Researcher: This site, on a winged helix DNA-binding protein from Alphaproteobacteria, mixes nonpolar side chains with acidic and basic ones. How can a minibinder cover the oily patches while accommodating the charges beside them?

The target sequence is: MSGEPLKKAQESAAESPRALRDLIGYHLKRASAWDLHNANAALEAAGVRTVPMSVLLTITEKPGISSAEICRILRMQRANIVPVLAELEARGLFLREADPDDNRIQRLFPTAKGREEAQRMLGLISAHEERMLAGLTMAERDELRRMLAIIWREDGEG

The starting binder is: MMTRDERSNLVVRLRFKGYSKPEVRAILRELFGADVEEAVEAGLELTSNPYFEAFVERNQRRRRRR

Backbone model:
């Protein structure tokens, strides 16, 4: 009795065609989707949302930044940053102080708690990347980073 | 009573207003006694950023003109 030729054919038919699997772009798309899915899962499990995280990281890197400047850097609408800042402030993650040269401007500073939270958030991203790349040596990771950067920094001029 | 974190936040606010590091230490010691060095160091670490230091320098000049 032959094994299960129909069952094996059905399993082979469920796989992507070999011609597609030979393309580097096929693997880039699948790796990117896997990366995004698992990174989001790690952040969600820790209660971290991407926009508040980005705002806090910006404040920690540029102490004294204004909300207008954050919106410009992160390409956010001014109205959309208000609830984000309210959330972060309620958690004690940053301070605000009026600019002495223009008291309409509020300057934003990380607290010690905010710096610790920013480091925790960055740690979650780093831990996810380590798990994703665990099958690669450090040399292979460095080479992959270099090759991917070549691909996306294309200037379009021949 | 201010916690250590709240004291480090005061360090940041005073530095932003243009007080020098020795002035900040003196103020915190006057307010809270000799046991403030962890809070002072934590706050100074938060302010050891070139972006922040530019505000400190601007505001020191502003404060001294008054």
């Amino acid at each position: 009795m032959s094994g299960e030729p129909l069952k094996k054919a059905q399993e082979s038919a469920a796989e992507s065609p070999r011609a597609l699997r030979d393309l580097i772009g096929y693997h880039l798309k699948r790796a990117s989707a896997w990366d995004l899915h698992n990174a989001n899962a790690a952040l969600e499990a820790a209660g971290v949302r991407t926009v508040p995280m980005s705002v806090l990281l910006t404040i920690t890197e540029k102490p004294g930044i204004s909300s207008a400047e954050i919106c410009r850097i992160l390409r956010m609408q001014r109205a959309n940053i208000v609830p984000v800042l309210a959330e972060l402030e309620a958690r004690g993650l940053f301070l605000r102080e009026a600019d002495p040269d223009d008291n309409r401007i509020q300057r934003l500073f990380p607290t010690a708690k905010g710096r610790e939270e920013a480091q925790r958030m960055l740690g979650l991203i780093s831990a996810h990347e380590e798990r994703m790349l665990a099958g690669l040596t450090m040399a292979e990771r460095d080479e992959l980073r270099r090759m991917l950067a070549i691909i996306w920094r294309e200037d379009g001029e021949g | 009573m201010m916690t250590r974190d709240e004291r480090s936040n005061l360090v940041v606010r005073l530095r932003f207003k243009g007080y020098s590091k020795p002035e900040v230490r003196a103020i915190l010691r006057e307010l809270f006694g000799a046991d403030v060095e962890e809070a002072v160091e934590a706050g100074l670490e938060l302010t050891s950023n070139p972006y922040f230091e530019a505000f400190v320098e601007r505001n020191q000049r502003r404060r001294r003109r008054r």

Modeller: The binder's first and fourth helices lie against target strands and loops, while its third meets the start of a target helix. Every structure and verdict here reflects a computed view of the interface rather than a laboratory measurement.

Researcher: What happens with K17R/F52W?

Modeller: The pair is predicted to be severely damaging. In the starting binder, Lys17 in the first helix forms a salt bridge with target Glu97, and Phe52 in the fourth rests on target Pro63 and Phe109. The variant has no reliable placement. Arginine keeps the charge, so tryptophan's bulk is a plausible cause, but neither replacement is isolated.

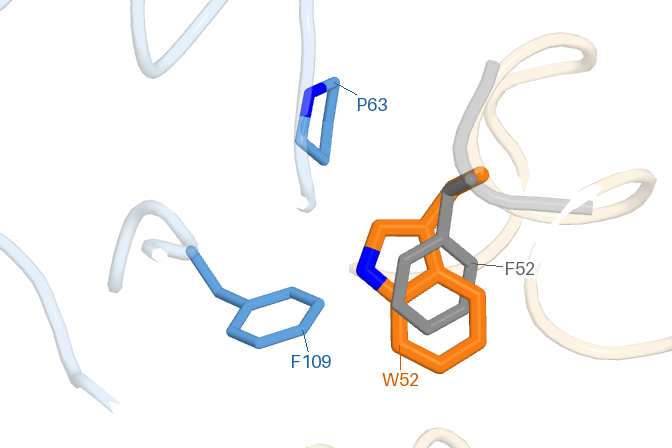
F52W is shown beside target Pro63 and Phe109, with the old side chain gray, the new one orange and target residues blue. In every panel, a dashed line is a polar contact in that particular model; some don't hold up in repeat predictions, and the text doesn't count them.

Researcher: And F16V/R58V?

Modeller: This too is predicted to be very harmful. Binder Phe16, in the first helix, spans target Glu97, Pro100, Arg107 and Phe109, whereas valine reaches only Glu97 and Phe109. In the fourth helix, Val58 gives up arginine's salt bridges to target Asp99 and Asp101. Several other contacts loosen, and the shorter side chains probably sacrifice both packing and charge pairing.

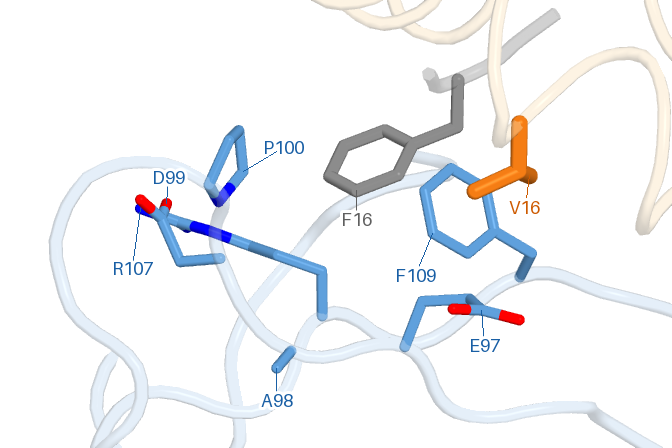
F16V is shown with target Glu97, Asp99, Pro100, Arg107 and Phe109.

Researcher: What about F55L?

Modeller: It is predicted to be tolerated, with no real change. Leucine at this fourth-helix position keeps phenylalanine's contact with target Gly64 but loses Arg107. Binder Tyr51 gains a hydrogen bond to that arginine, which may compensate, while binder Arg58 packs less against target Asp101. The starting binder remains the best design so far.

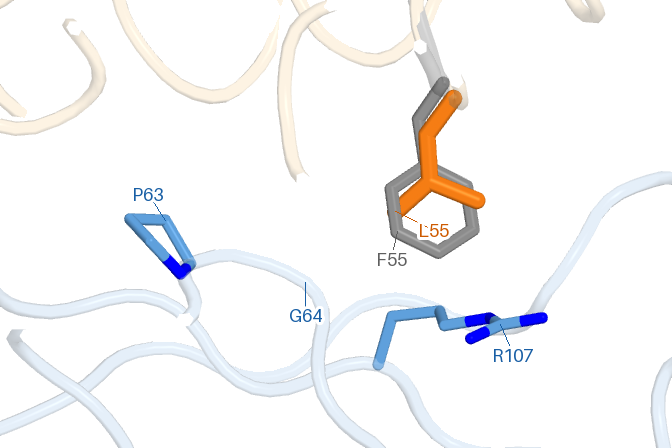
F55L is shown near target Pro63, Gly64 and Arg107.

Researcher: How does Y51E/R58K fare?

Modeller: The prediction is that it is harmful. Binder Tyr51, in the fourth helix, lies along the target loop from Lys62 to Ile65 and hydrogen-bonds to Glu69. Glutamate only grazes Lys62 and may be repelled by Glu69. Binder Lys58 keeps the salt bridge to target Asp101 but not Asp99, so both replacements could contribute.

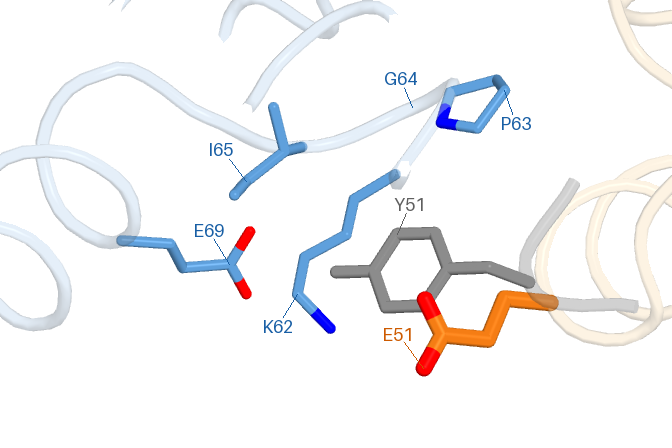
Y51E is shown with target Lys62, Pro63, Gly64, Ile65 and Glu69.

Researcher: What does R58L do alone?

Modeller: It is predicted to be highly damaging, and the binder no longer settles convincingly on the target. Leucine cannot replace arginine's salt bridges to target Asp99 and Asp101. This acidic loop appears to need a positive partner, even with the target's own Arg107 close by.

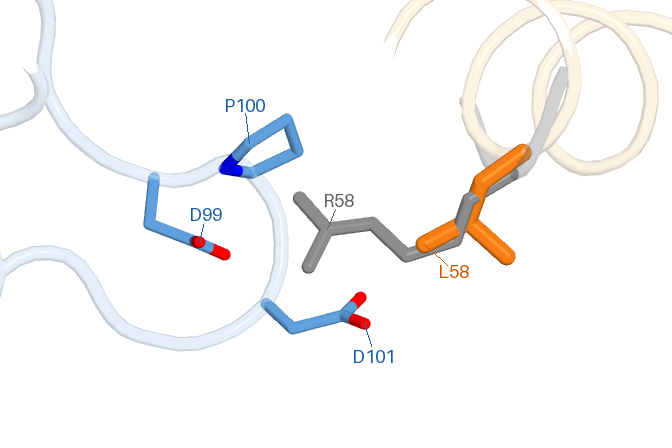
R58L is shown beside target Asp99, Pro100 and Asp101.

Researcher: And F52L/R58N?

Modeller: Together they are predicted to be very harmful, leaving no dependable complex. Leucine lacks the ring that binder Phe52 sets against target Pro63 and Phe109, and asparagine offers no charge to the aspartates. Losing Arg58 could be enough, so this says little about leucine at position 52.

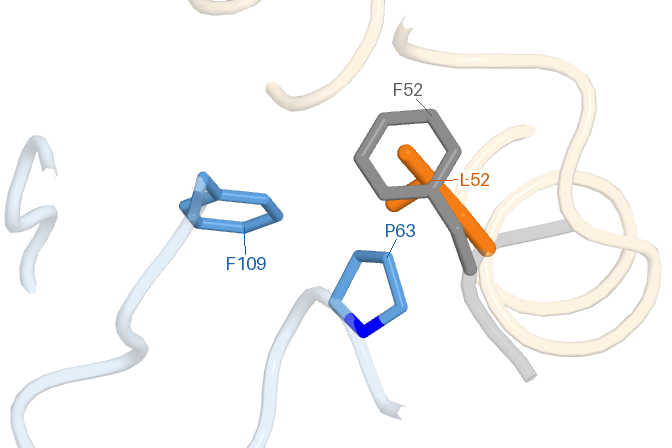
F52L is shown with target Pro63 and Phe109.

Researcher: What comes of K17I/F55D?

Modeller: This variant is predicted to be severely damaging, and its position on the target is uncertain. Binder Ile17 cannot form a salt bridge with target Glu97, while Asp55 puts a charge where a ring lay against target Gly64 and Arg107. Either lost charge pairing or lost nonpolar cover could be responsible.

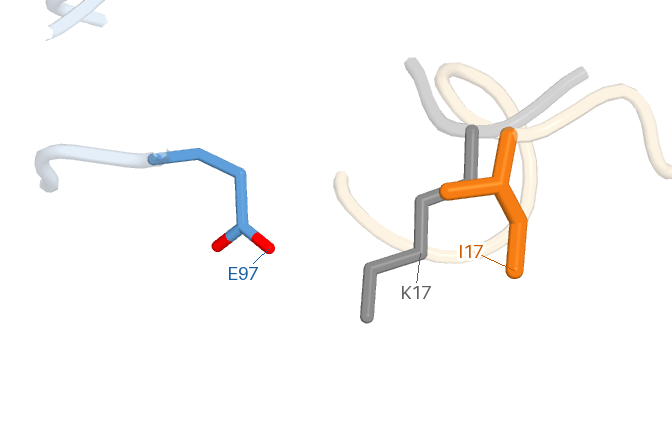
K17I is shown near target Glu97, with the variant laid onto the earlier design's pose.

Researcher: What about L28M/N49T?

Modeller: That combination is predicted to be advantageous. Binder position 28, in the second helix, makes no lasting target contact with either side chain. In the loop before the fourth helix, Thr49 keeps asparagine's packing on target Pro63 but loses its hydrogen bond to the Glu61 backbone. The contacts do not explain the gain, and neither replacement can take sole credit. Both carry forward in the best design so far.

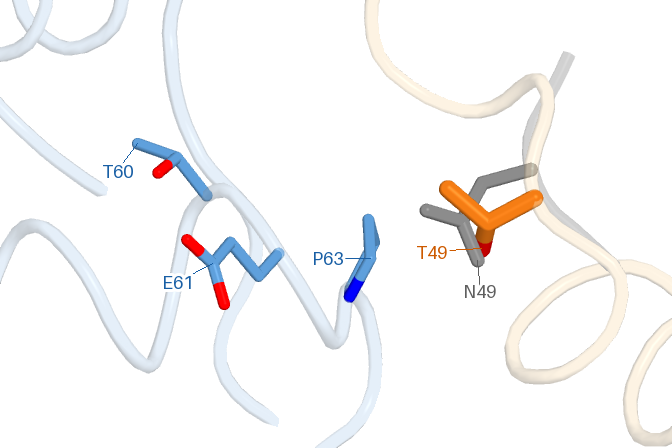
N49T is shown with target Thr60, Glu61 and Pro63.

Researcher: On that background, how does K17L/L46E do?

Modeller: It is predicted to be very damaging, with no trustworthy arrangement of the two proteins. Binder Leu46, in the third helix, nestles against target Pro110, Thr111, Ala112 and Arg115. Glutamate might pair with that arginine, but burying its charge would probably be costly. Binder Leu17 also forfeits the salt bridge to target Glu97, so the cause stays unresolved.

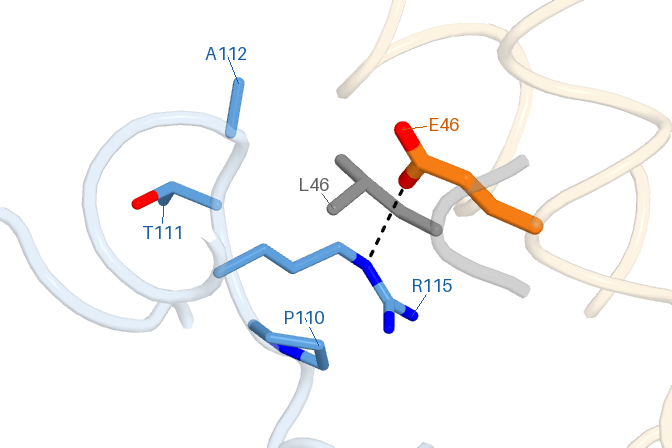
L46E is shown among target Pro110, Thr111, Ala112 and Arg115.

Researcher: And E45G/R62K?

Modeller: These are predicted to be harmless, though no improvement, and are not kept. In the binder's third helix, Glu45 packs against target Arg115 and forms a salt bridge with it, where glycine makes a backbone hydrogen bond instead. In the fourth, lysine loses Arg62's packing on target Pro100 and Asp101 but retains the Asp101 salt bridge. Each position keeps a polar link, which may suffice.

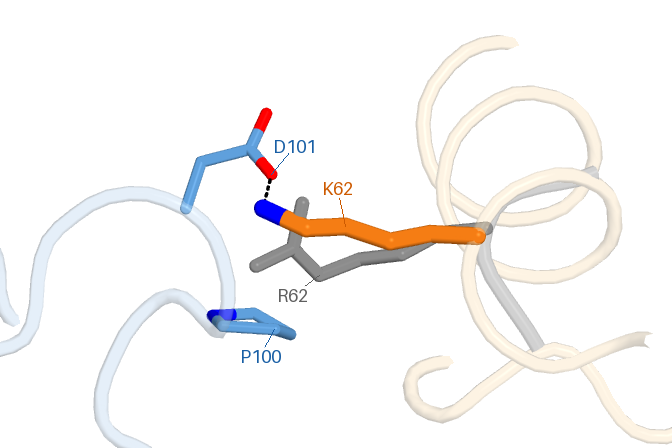
R62K is shown beside target Pro100 and Asp101.

Researcher: What is the effect of F16Y?

Modeller: Adding that hydroxyl is predicted to be very harmful. Tyrosine still touches target Glu97, Pro100, Arg107 and Phe109, but loses the Asp99 contact that Phe16 has in the best design so far. Binder Arg58 also stops packing on target Asp101. These shifts are modest for so large a penalty, though the hydroxyl may be hard to accommodate in a snug site.

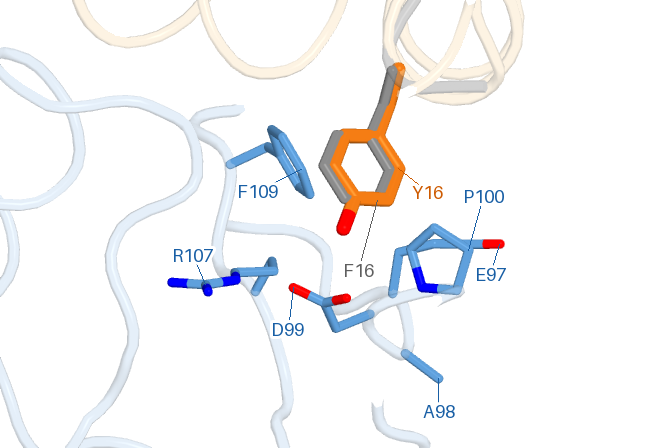
F16Y is shown among target Glu97, Asp99, Pro100, Arg107 and Phe109.

Researcher: How about Y51K/R62M?

Modeller: The pair is predicted to be damaging. Binder Lys51 makes a salt bridge with target Glu69 but abandons tyrosine's packing along the neighbouring loop. Binder Met62 keeps its packing on target Pro100 and Asp101, without the salt bridge. The new charge pair, and added contact between binder Asn59 and target Pro100, apparently fail to cover those losses.

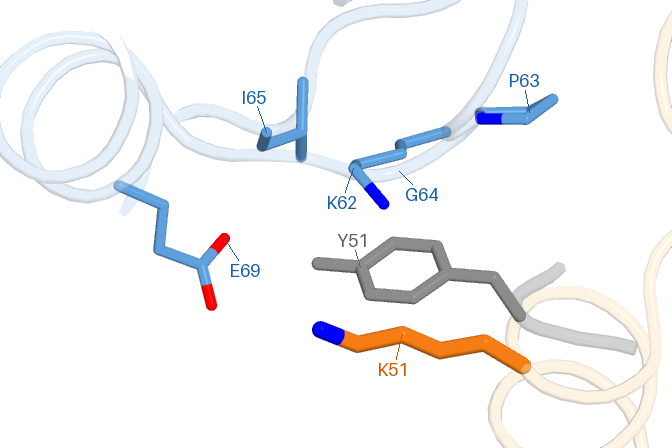
Y51K is shown with target Lys62, Pro63, Gly64, Ile65 and Glu69.

Researcher: What does N59V do?

Modeller: It is predicted to be severely harmful, and no clear binding position emerges. Binder Asn59, in the fourth helix, only brushes target Pro100, so its contacts do not account for this. Valine branches close to the backbone and might disturb the helix or crowd its neighbours.

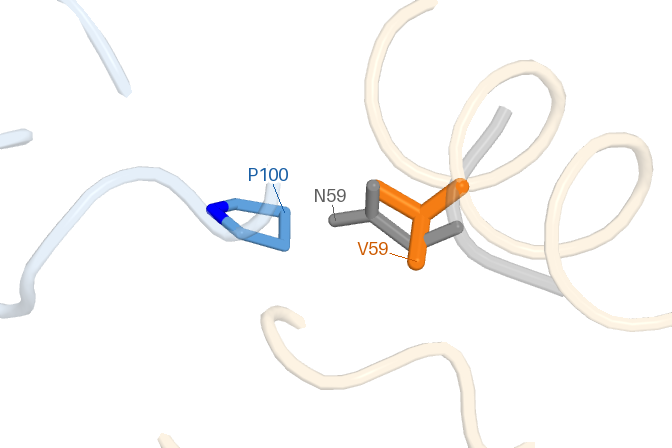
N59V is shown near target Pro100.

Researcher: And F16Y/Y51H?

Modeller: This variant is predicted to be highly damaging. Binder Tyr16 again loses target Asp99, and the smaller His51 scarcely reaches target Pro63, giving up the rest of the loop and the Glu69 hydrogen bond. Binder Lys17 also loses its salt bridge to target Glu97. Since F16Y alone carries a large penalty, histidine's share is unclear.

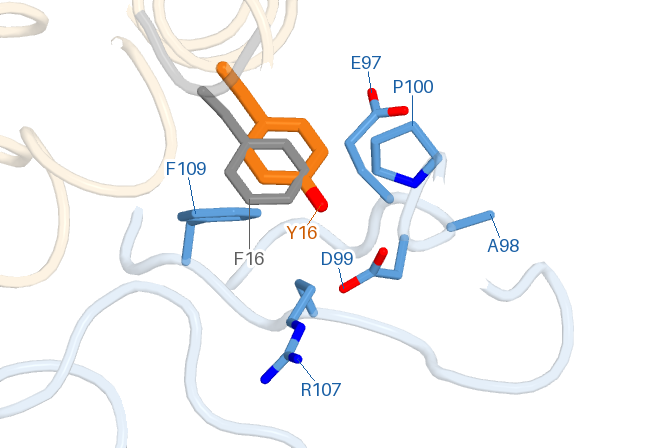
F16Y is shown in this paired variant with target Glu97, Asp99, Pro100, Arg107 and Phe109.

Researcher: What about F52K?

Modeller: Lysine there is predicted to be very harmful, leaving the binder without a credible placement. It substitutes a flexible, charged chain for the ring against target Pro63 and Phe109. That nonpolar patch probably offers little to offset burying a charge.

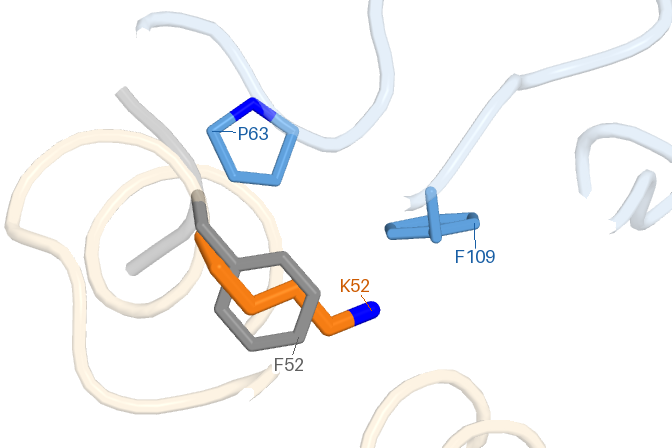
F52K is shown beside target Pro63 and Phe109.

Researcher: And A42L?

Modeller: This replacement is predicted to be helpful, and it is kept. Binder Ala42, in the third helix, makes no sustained target contact, whereas leucine reaches target Ala112. Binder Asp5 now also packs on Ala112, and binder Asn59 on target Pro100. The longer nonpolar side chain probably fills unused space and helps seat the binder.

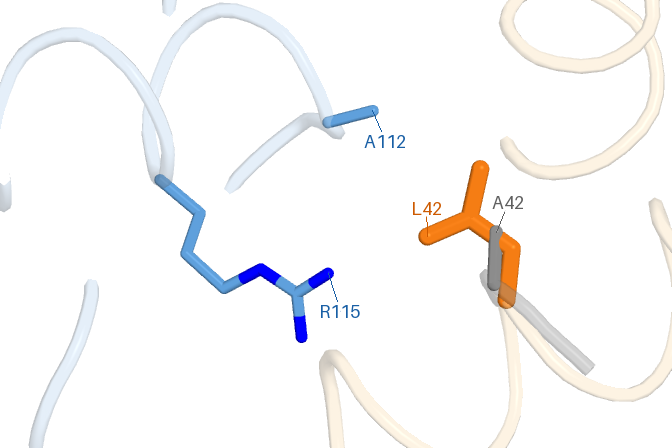
A42L is shown with target Ala112 and Arg115.

Researcher: Which design is best overall?

Modeller: The one combining L28M/A42L/N49T, which is predicted to be far better than the start and has a confidently modelled interface.

Its sequence is: MMTRDERSNLVVRLRFKGYSKPEVRAIMRELFGADVEEAVELGLELTSTPYFEAFVERNQRRRRRR

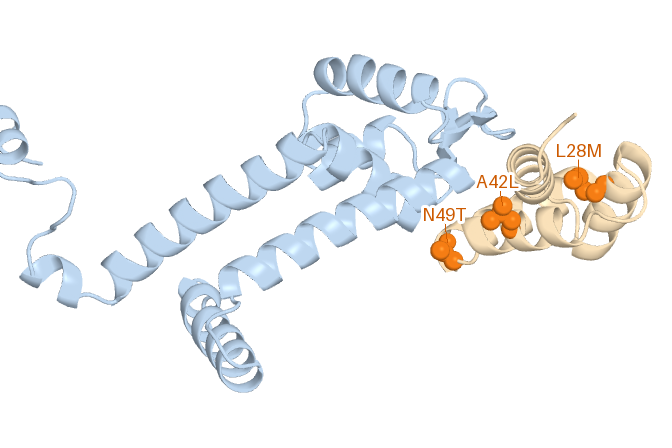
The final complex is shown with the target pale blue, the binder pale orange and side chains that differ from the start as orange spheres.

Researcher: So what does this target want from a binder?

Modeller: The predictions favor nonpolar packing bordered by matched charges. Binder Phe16 and Phe52 cover target Phe109 and the nearby prolines, and binder Arg58 pairs with target Asp99 and Asp101. Single replacements support all three positions. Binder Leu42 adds useful packing on target Ala112.

Paired replacements suggest, less firmly, keeping binder Tyr51 along the target loop around Pro63, Leu46 against target Thr111 and Ala112, and Lys17 opposite target Glu97. Binder Arg13 also pairs with Glu97, though no variant probes it. Met28 and Thr49 are favored as a pair. There is some latitude in the binder for leucine at 55, and for glycine at 45 together with lysine at 62.

The predictions argue against a hydroxyl on the binder's ring at 16, lysine at 52, an uncharged side chain at 58 and valine at 59. They also caution against trading a well-packed ring for a salt bridge.